Scientist: The target is a nuclease from Sphingomonadales, with this sequence: MLFLMALLAAGPFSCTVTRVHDGDGPLWCSNGIKVRIAGVQAPDFESAAPCHRSDSRRANYICNDAAAARSQQIVERIVLHQTMTCQPMGTSYSRVVARCTLGDGRSLSCAVVTAGAAVRWDRYWRQYRMGECR

The starting binder is a nanobody (VHH), with this sequence: QVQLVESGGGLVQPGGSLRLSCAASGFTFSNAIMIWVRQAPGKGPEWIAWIFNNVASYRDDSTKGRFTISRDNAKNTLYLQMTSLKPEDTALYYCARLDIIPGMPYYRGPGTQVTVSS

Co-folded model of the target and the binder:
Amino acid sequence: MLFLMALLAAGPFSCTVTRVHDGDGPLWCSNGIKVRIAGVQAPDFESAAPCHRSDSRRANYICNDAAAARSQQIVERIVLHQTMTCQPMGTSYSRVVARCTLGDGRSLSCAVVTAGAAVRWDRYWRQYRMGECR
Amino acid sequence: QVQLVESGGGLVQPGGSLRLSCAASGFTFSNAIMIWVRQAPGKGPEWIAWIFNNVASYRDDSTKGRFTISRDNAKNTLYLQMTSLKPEDTALYYCARLDIIPGMPYYRGPGTQVTVSS
């Protein structure tokens, strides 16, 4: 058995956003991919699965319908009906975790943090080699 | 334990075709982004194509019309169909799983050699 400890960057894909679930995704792409925005965390709707976890990881989530709705609306203003170029970093269940670049060159993760829709999740920010936000 | 084993390489003349296979075990194959990578002598690794569900992406136009990535989730097997092979396609081809879990970055197989030569 051969193990290689090397990070390989998969090639990018295009995502034209047709729907935003909440502030960290999924974003629904016209090609059928659901994108989870890399390296950020946003408030979750109280009906959402993270808010019904029974293990110690539940404390990692902010469950607030009003905050989730505000975050969702901010992200919609940034991405809805826009085409992004996305670098896949891996998967979370049936979603691709991706670093995406907006049509104007901005990092999507930085844009949603700067707009107040989400906060950096520092562990994953470092893992995905995400740079400083302008 | 994650295992990836490639097969289907060999010596082929320019213009020929090969179908590479990658047998996977030890993880939920259907939930994974699977990728084909090649490495020619003296060069760094070069991704070729990846697939998630039924969506595929290819590195560039030089391979796009000649190579097709596919998967069979029932057999836990990834494929690369290569056609119109050129000498510059000579490389070690291997498959990998893209992993977002921190710690170990990814697993790959030992690879299968493709040699395109007159």

Where do the two meet?

Colleague: All the structures and binding effects here are computed predictions, not measurements. Numbering runs sequentially along each chain, without an antibody scheme.

The nanobody's framework lies against a target loop around Leu8 and Gly11. CDR2 continues along that stretch to the target's Phe13 and reaches its strand residues Ile33, Pro88, Thr91 and Val96. CDR1 and CDR3 share the target's Pro88 to Thr91 segment, and CDR3 also meets a target helix at Gln127. Much of this surface is nonpolar side chain or exposed backbone. Each variant is made from, and compared with, the best design so far, called the reference.

Scientist: The binder's own Ile33, in CDR1, rests against the target's Gly90, Thr91 and Val96. What does I33L do?

Colleague: The modelled interface improves, and this variant becomes the reference. The pose shifts, placing Leu33 against the target's Pro88 and the binder's Trp50 against the target's Ile33. Some contacts go, including a backbone hydrogen bond from the binder's Asn31 to the target's Thr91. Leucine branches farther from the backbone than isoleucine, which may allow a better overall fit.

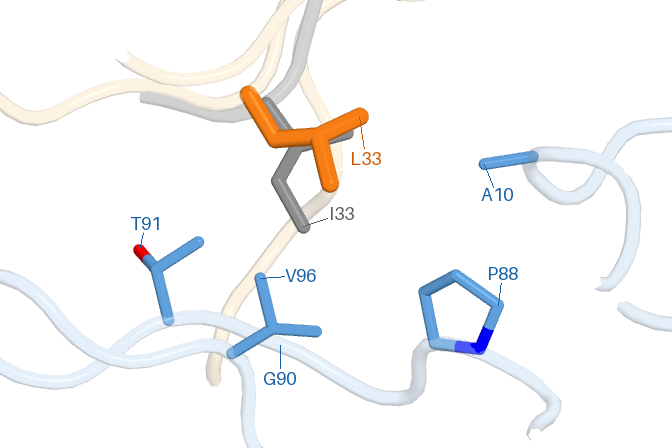
I33L is shown with the old side chain in gray, the new one in orange, and target residues Ala10, Pro88, Gly90, Thr91 and Val96 in blue. The close-ups each come from a single predicted structure, whose polar contacts are dashed; the description keeps to bonds found in a majority of the models.

Scientist: Ser57 in CDR2 now just grazes the target's Pro12 and Phe13. How does S57A fare?

Colleague: It is predicted to be harmless, and the reference stays. Ala57 has no lasting contact with the target, so the serine hydroxyl seems to contribute little.

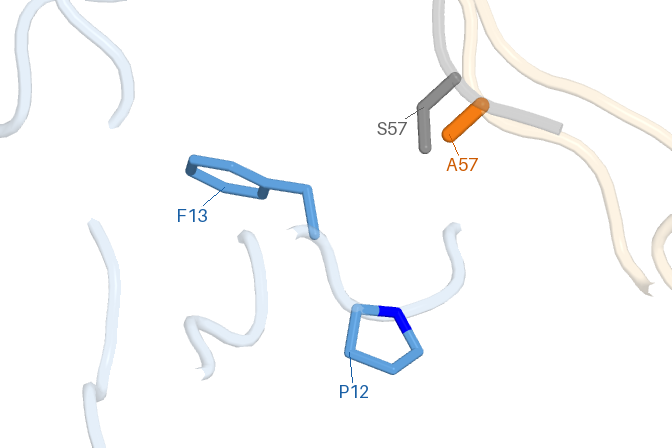
S57A is shown beside target residues Pro12 and Phe13.

Scientist: The binder's Leu33 sits against the target's Pro88. What about L33Q?

Colleague: Predicted affinity decreases sharply. The variant has no reliable pose, so its contacts cannot be interpreted. A polar amide is plausibly a poor substitute for leucine beside a nonpolar proline ring.

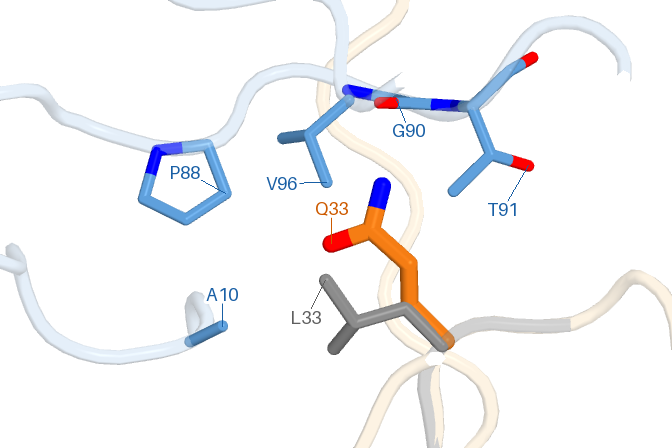
L33Q is laid onto the reference pose, near target residues Pro88, Gly90, Thr91 and Val96.

Scientist: Asp99 in CDR3 brushes the target's Met89 and Gly90. What happens with D99G?

Colleague: This mutation is predicted to boost binding and joins I33L in the reference. Gly99 only skims those residues and the target's Thr91, but the binder's Pro102 gains contact with the target's Tyr124. Removing the charge or freeing the backbone may help CDR3 settle against the helix.

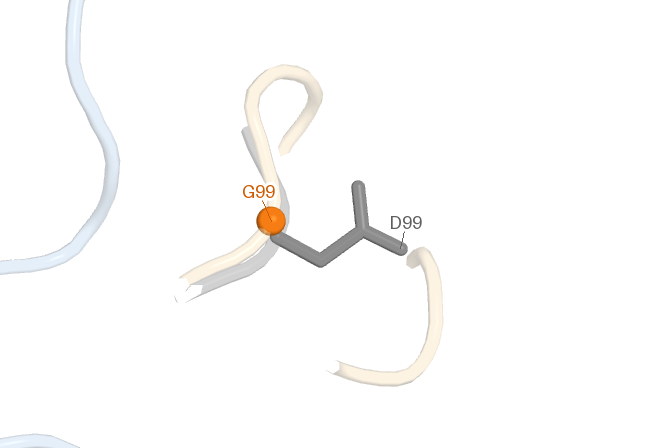
D99G is shown with no target residue close enough to be drawn.

Scientist: Its neighbor Leu98 lies against the target's Pro88, Met89 and Gly90. And L98G?

Colleague: The modelled interface deteriorates severely. Gly98 makes no consistent target contact. The binder's Leu33 moves from the target's Pro88 to Thr91, and its Pro102 loses the target's Tyr124. Leu98 probably fills space over the strand and supports the surrounding contacts.

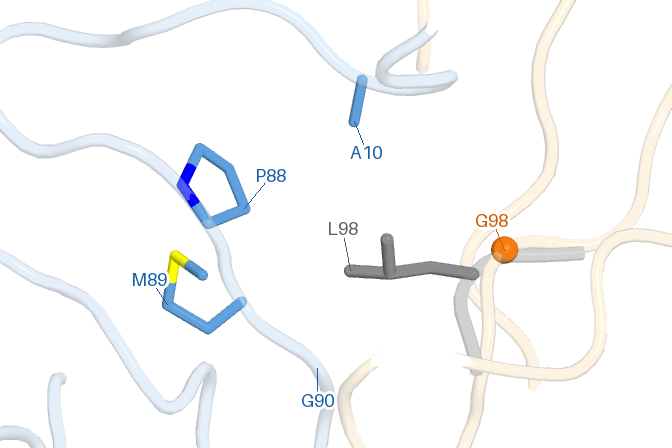
L98G is shown with target residues Ala10, Pro88, Met89 and Gly90.

Scientist: Trp50 in CDR2 contacts the target's Ala10, Gly11, Phe13, Ile33 and Pro88, and hydrogen bonds to the Gly11 backbone. What does W50Q do?

Colleague: It is expected to reduce affinity. Gln50 keeps the contact and hydrogen bond with Gly11 but loses the other partners. New contacts from the binder's Trp47 and Arg108, to the target's Ala10 and Phe3 respectively, do not compensate. The hydrogen bond alone apparently cannot replace the broad indole ring.

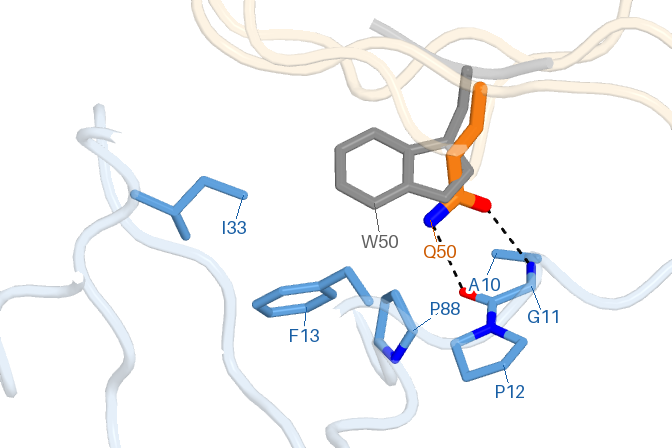
W50Q is shown among target residues Ala10, Gly11, Phe13, Ile33 and Pro88.

Scientist: Tyr106 in CDR3 leans on the target's Leu8. How about Y106A?

Colleague: Predicted affinity is essentially unchanged, so the reference keeps tyrosine. Ala106 makes only glancing contact with the target's Phe3 and Leu4, suggesting that the ring's contact with Leu8 is dispensable.

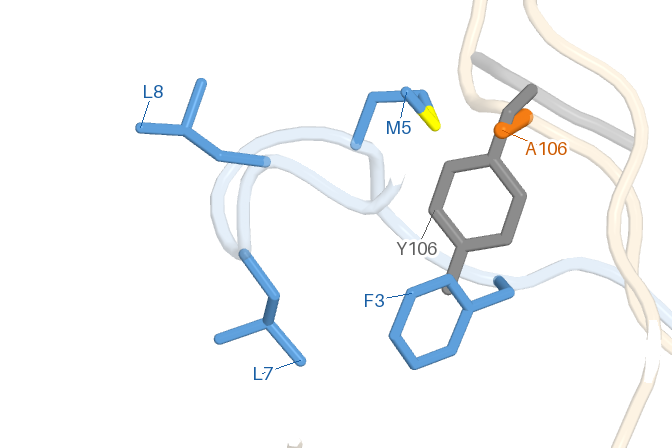
Y106A is shown near target residues Phe3, Met5, Leu7 and Leu8.

Scientist: The binder's Trp50 spans the target's Gly11 loop and nearby strands. What happens with W50Y?

Colleague: That is predicted to be very harmful, and no dependable pose emerges. Being aromatic seems insufficient, perhaps because tyrosine has a smaller ring and places its hydrogen bond donor differently.

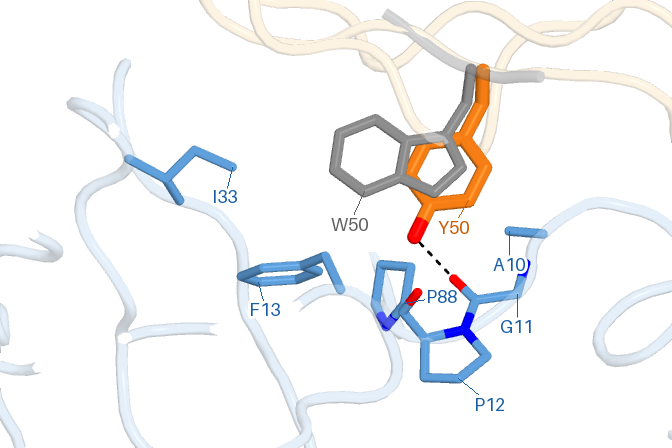
W50Y is shown with target residues Ala10, Gly11, Phe13, Ile33 and Pro88.

Scientist: Phe52 in CDR2 touches the target's Ile33, Thr91, Ser94, Arg95 and Val96. What does F52V do?

Colleague: It is predicted to diminish binding. Val52 retains only Ile33 and Val96 of those partners. The binder's Leu98 also loses the target's Pro88 and Met89, although its Asn31 gains the target's Tyr93. Valine is hydrophobic but probably too short to cover this patch.

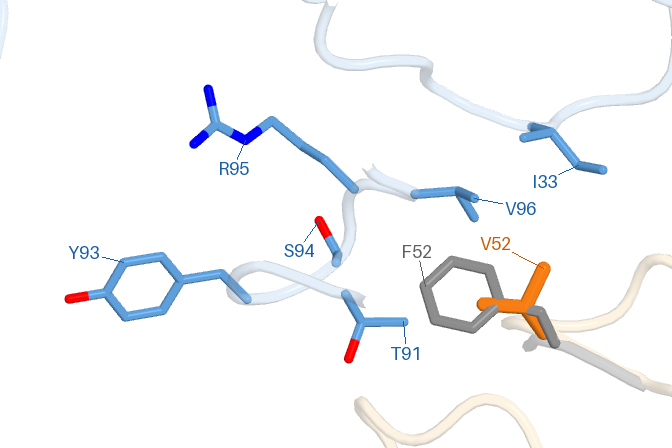
F52V is shown with target residues Ile33, Thr91, Tyr93, Ser94, Arg95 and Val96.

Scientist: Ile100 in CDR3 has only marginal contact with the target's Thr91. And I100N?

Colleague: The mutation is predicted to be harmless, and is not carried forward. Asn100 brushes the target's Met89, Thr91 and Tyr128, while the binder's Pro102 loses the target's Tyr124. That loss appears tolerable, so the Tyr124 contact alone may not explain the effect of D99G.

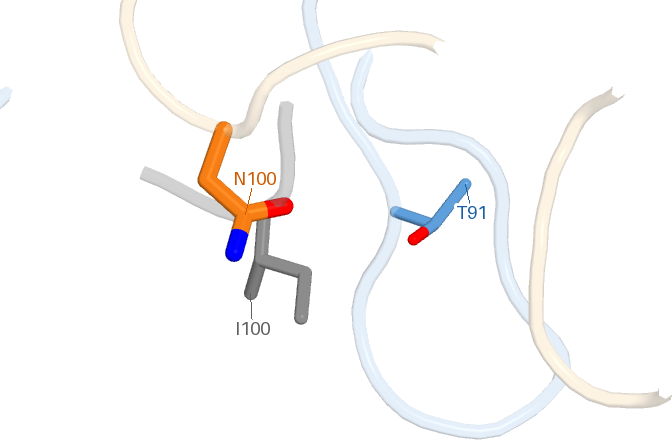
I100N is shown beside target residue Thr91.

Scientist: What about W50M, where the binder's tryptophan bonds to the target's Gly11 and lies against its Phe13, Ile33 and Pro88?

Colleague: Predicted affinity decreases greatly, with no trustworthy pose to inspect. Methionine is nonpolar, but it lacks both the rigid, flat surface and the hydrogen bond donor that this position seems to use.

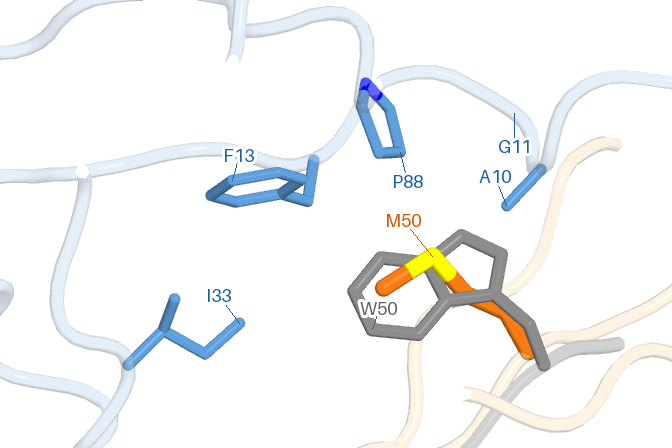
W50M is shown among target residues Ala10, Gly11, Phe13, Ile33 and Pro88.

Scientist: Asn53 in CDR2 lightly touches the target's Ser94. How does N53V fare?

Colleague: The modelled interface is about as good as before, and the reference stands. Val53 has no persistent target contact, so the light contact it gives up probably matters little.

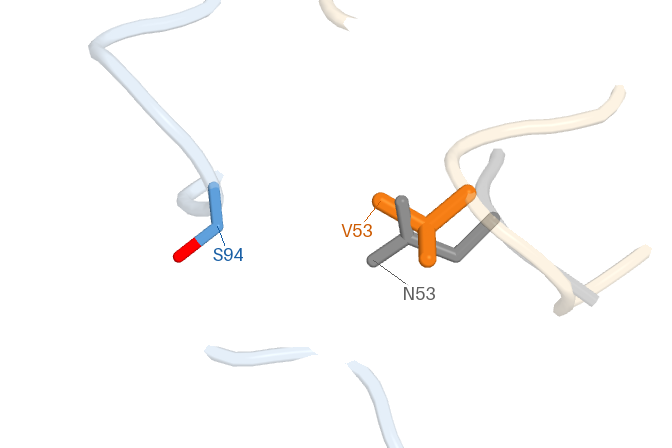
N53V is shown beside target residue Ser94.

Scientist: Back at the binder's Leu33, next to the target's Pro88, what does L33N do?

Colleague: It is predicted to be harmful. The nanobody adopts a different pose, in which Asn33 hydrogen bonds to the target's Thr85. Together with L33Q, this suggests that the reference pose prefers a nonpolar residue here, and that a new hydrogen bond need not mean a better interface.

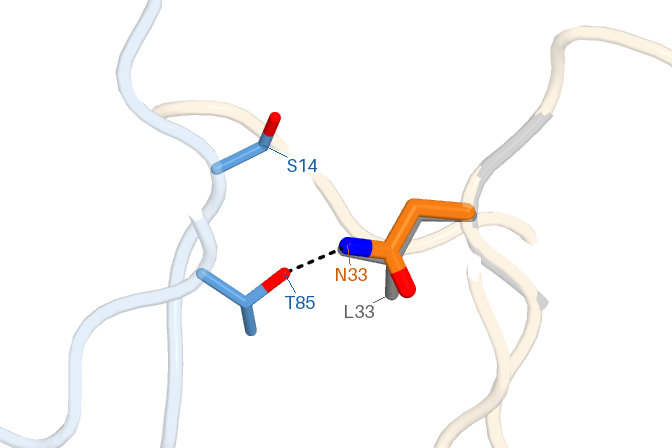
L33N is shown near target residues Ser14 and Thr85, with the reference binder laid onto the new pose.

Scientist: Val55 in CDR2 rests on the target's Asn31, Gly32 and Ile33. What happens with V55A?

Colleague: The modelled interface deteriorates. Ala55 reaches only the target's Ile33, which the binder's Phe52 no longer contacts. The binder's Leu33 and Leu98 both lose the target's Pro88. Valine's extra methyl groups may therefore help seat more than just CDR2.

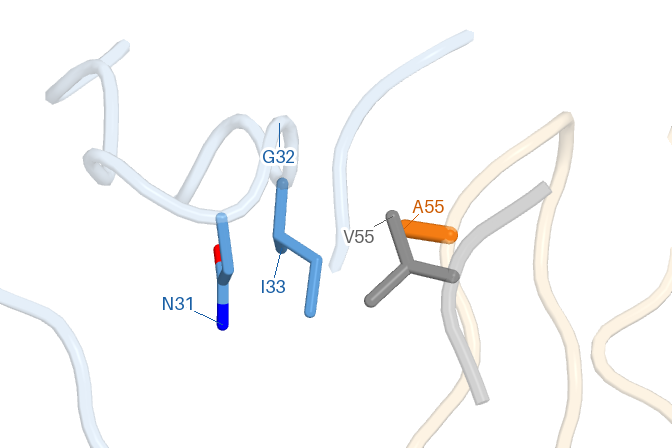
V55A is shown with target residues Asn31, Gly32 and Ile33.

Scientist: The binder's Tyr106 still lies on the target's Leu8. How about Y106V?

Colleague: Predicted affinity holds roughly steady, and tyrosine stays. Val106 just grazes the target's Met5 and Leu8. As with alanine, a large side chain appears unnecessary here.

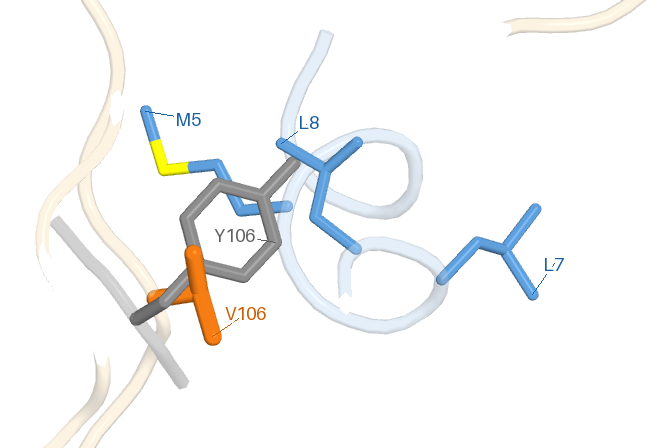
Y106V is shown near target residues Met5, Leu7 and Leu8.

Scientist: The binder's Ser57 skims the target's Pro12 and Phe13. What does S57G do?

Colleague: It is expected to reduce affinity greatly. Gly57 has no stable target contact, the binder's Trp50 loses the target's Pro88, and its Phe52 loses the target's Ile33. Since alanine is tolerated without steady contact, the likely cause is glycine's flexibility, which could loosen CDR2.

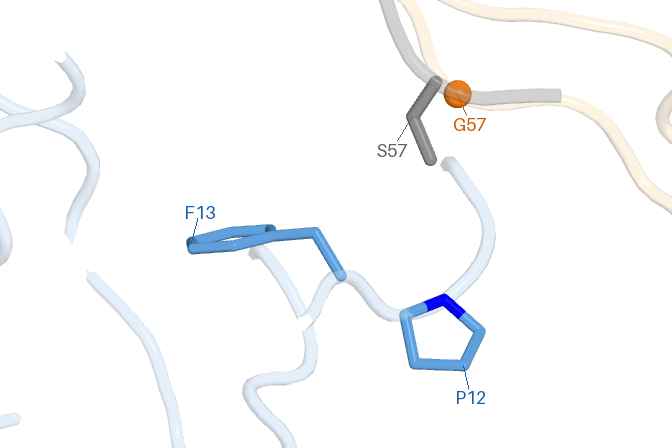
S57G is shown beside target residues Pro12 and Phe13.

Scientist: And S57I, at that same serine near the target's Pro12 and Phe13?

Colleague: Predicted affinity increases, and this variant becomes the reference. Ile57 sits firmly against the target's Phe13, while the binder's Leu33 trades the target's Pro88 for Thr91. Isoleucine probably restrains the backbone, as serine and alanine would, while adding enough nonpolar bulk to reach the ring.

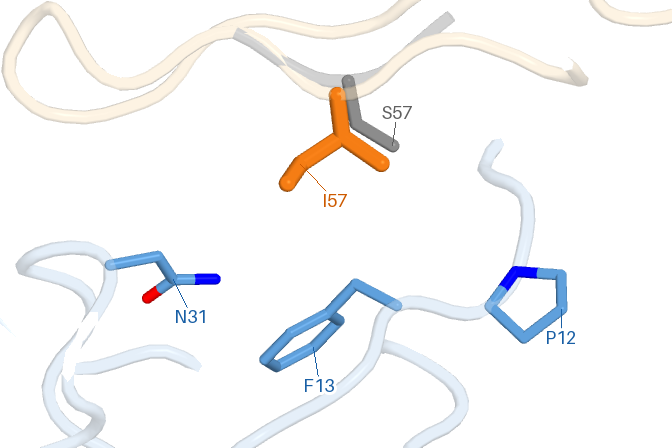
S57I is shown with target residues Pro12, Phe13 and Asn31.

Scientist: Which design ranks best overall?

Colleague: The one combining I33L, D99G and S57I. Its interface is predicted with confidence and ranks far above the starting one. Its sequence is: QVQLVESGGGLVQPGGSLRLSCAASGFTFSNALMIWVRQAPGKGPEWIAWIFNNVAIYRDDSTKGRFTISRDNAKNTLYLQMTSLKPEDTALYYCARLGIIPGMPYYRGPGTQVTVSS

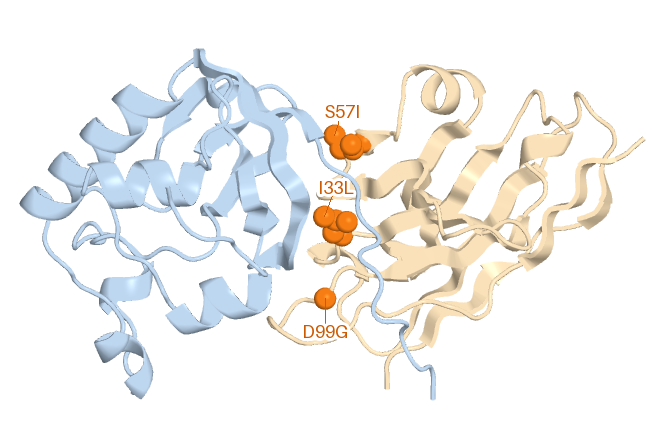
The whole final complex is shown with the target in pale blue, the binder in pale orange, and side chains that differ from the start as orange spheres.

Scientist: So what does this target want from a binder?

Colleague: The predictions favor a closely fitted, mostly nonpolar surface centered on CDR2. That means tryptophan at binder position 50, for broad contact plus a hydrogen bond to the target's Gly11 backbone, with phenylalanine at 52, valine at 55 and isoleucine at 57, facing the target's Phe13. They also favor binder leucines at 33 and 98, over the target's Pro88 to Thr91 strand, and glycine over aspartate at 99. Binder positions 53, 100 and 106 tolerate the substitutions tried.

In the binder, the predictions argue against replacing Trp50, putting polar amides at 33, shrinking 52 or 55, and placing glycine at 57 or 98.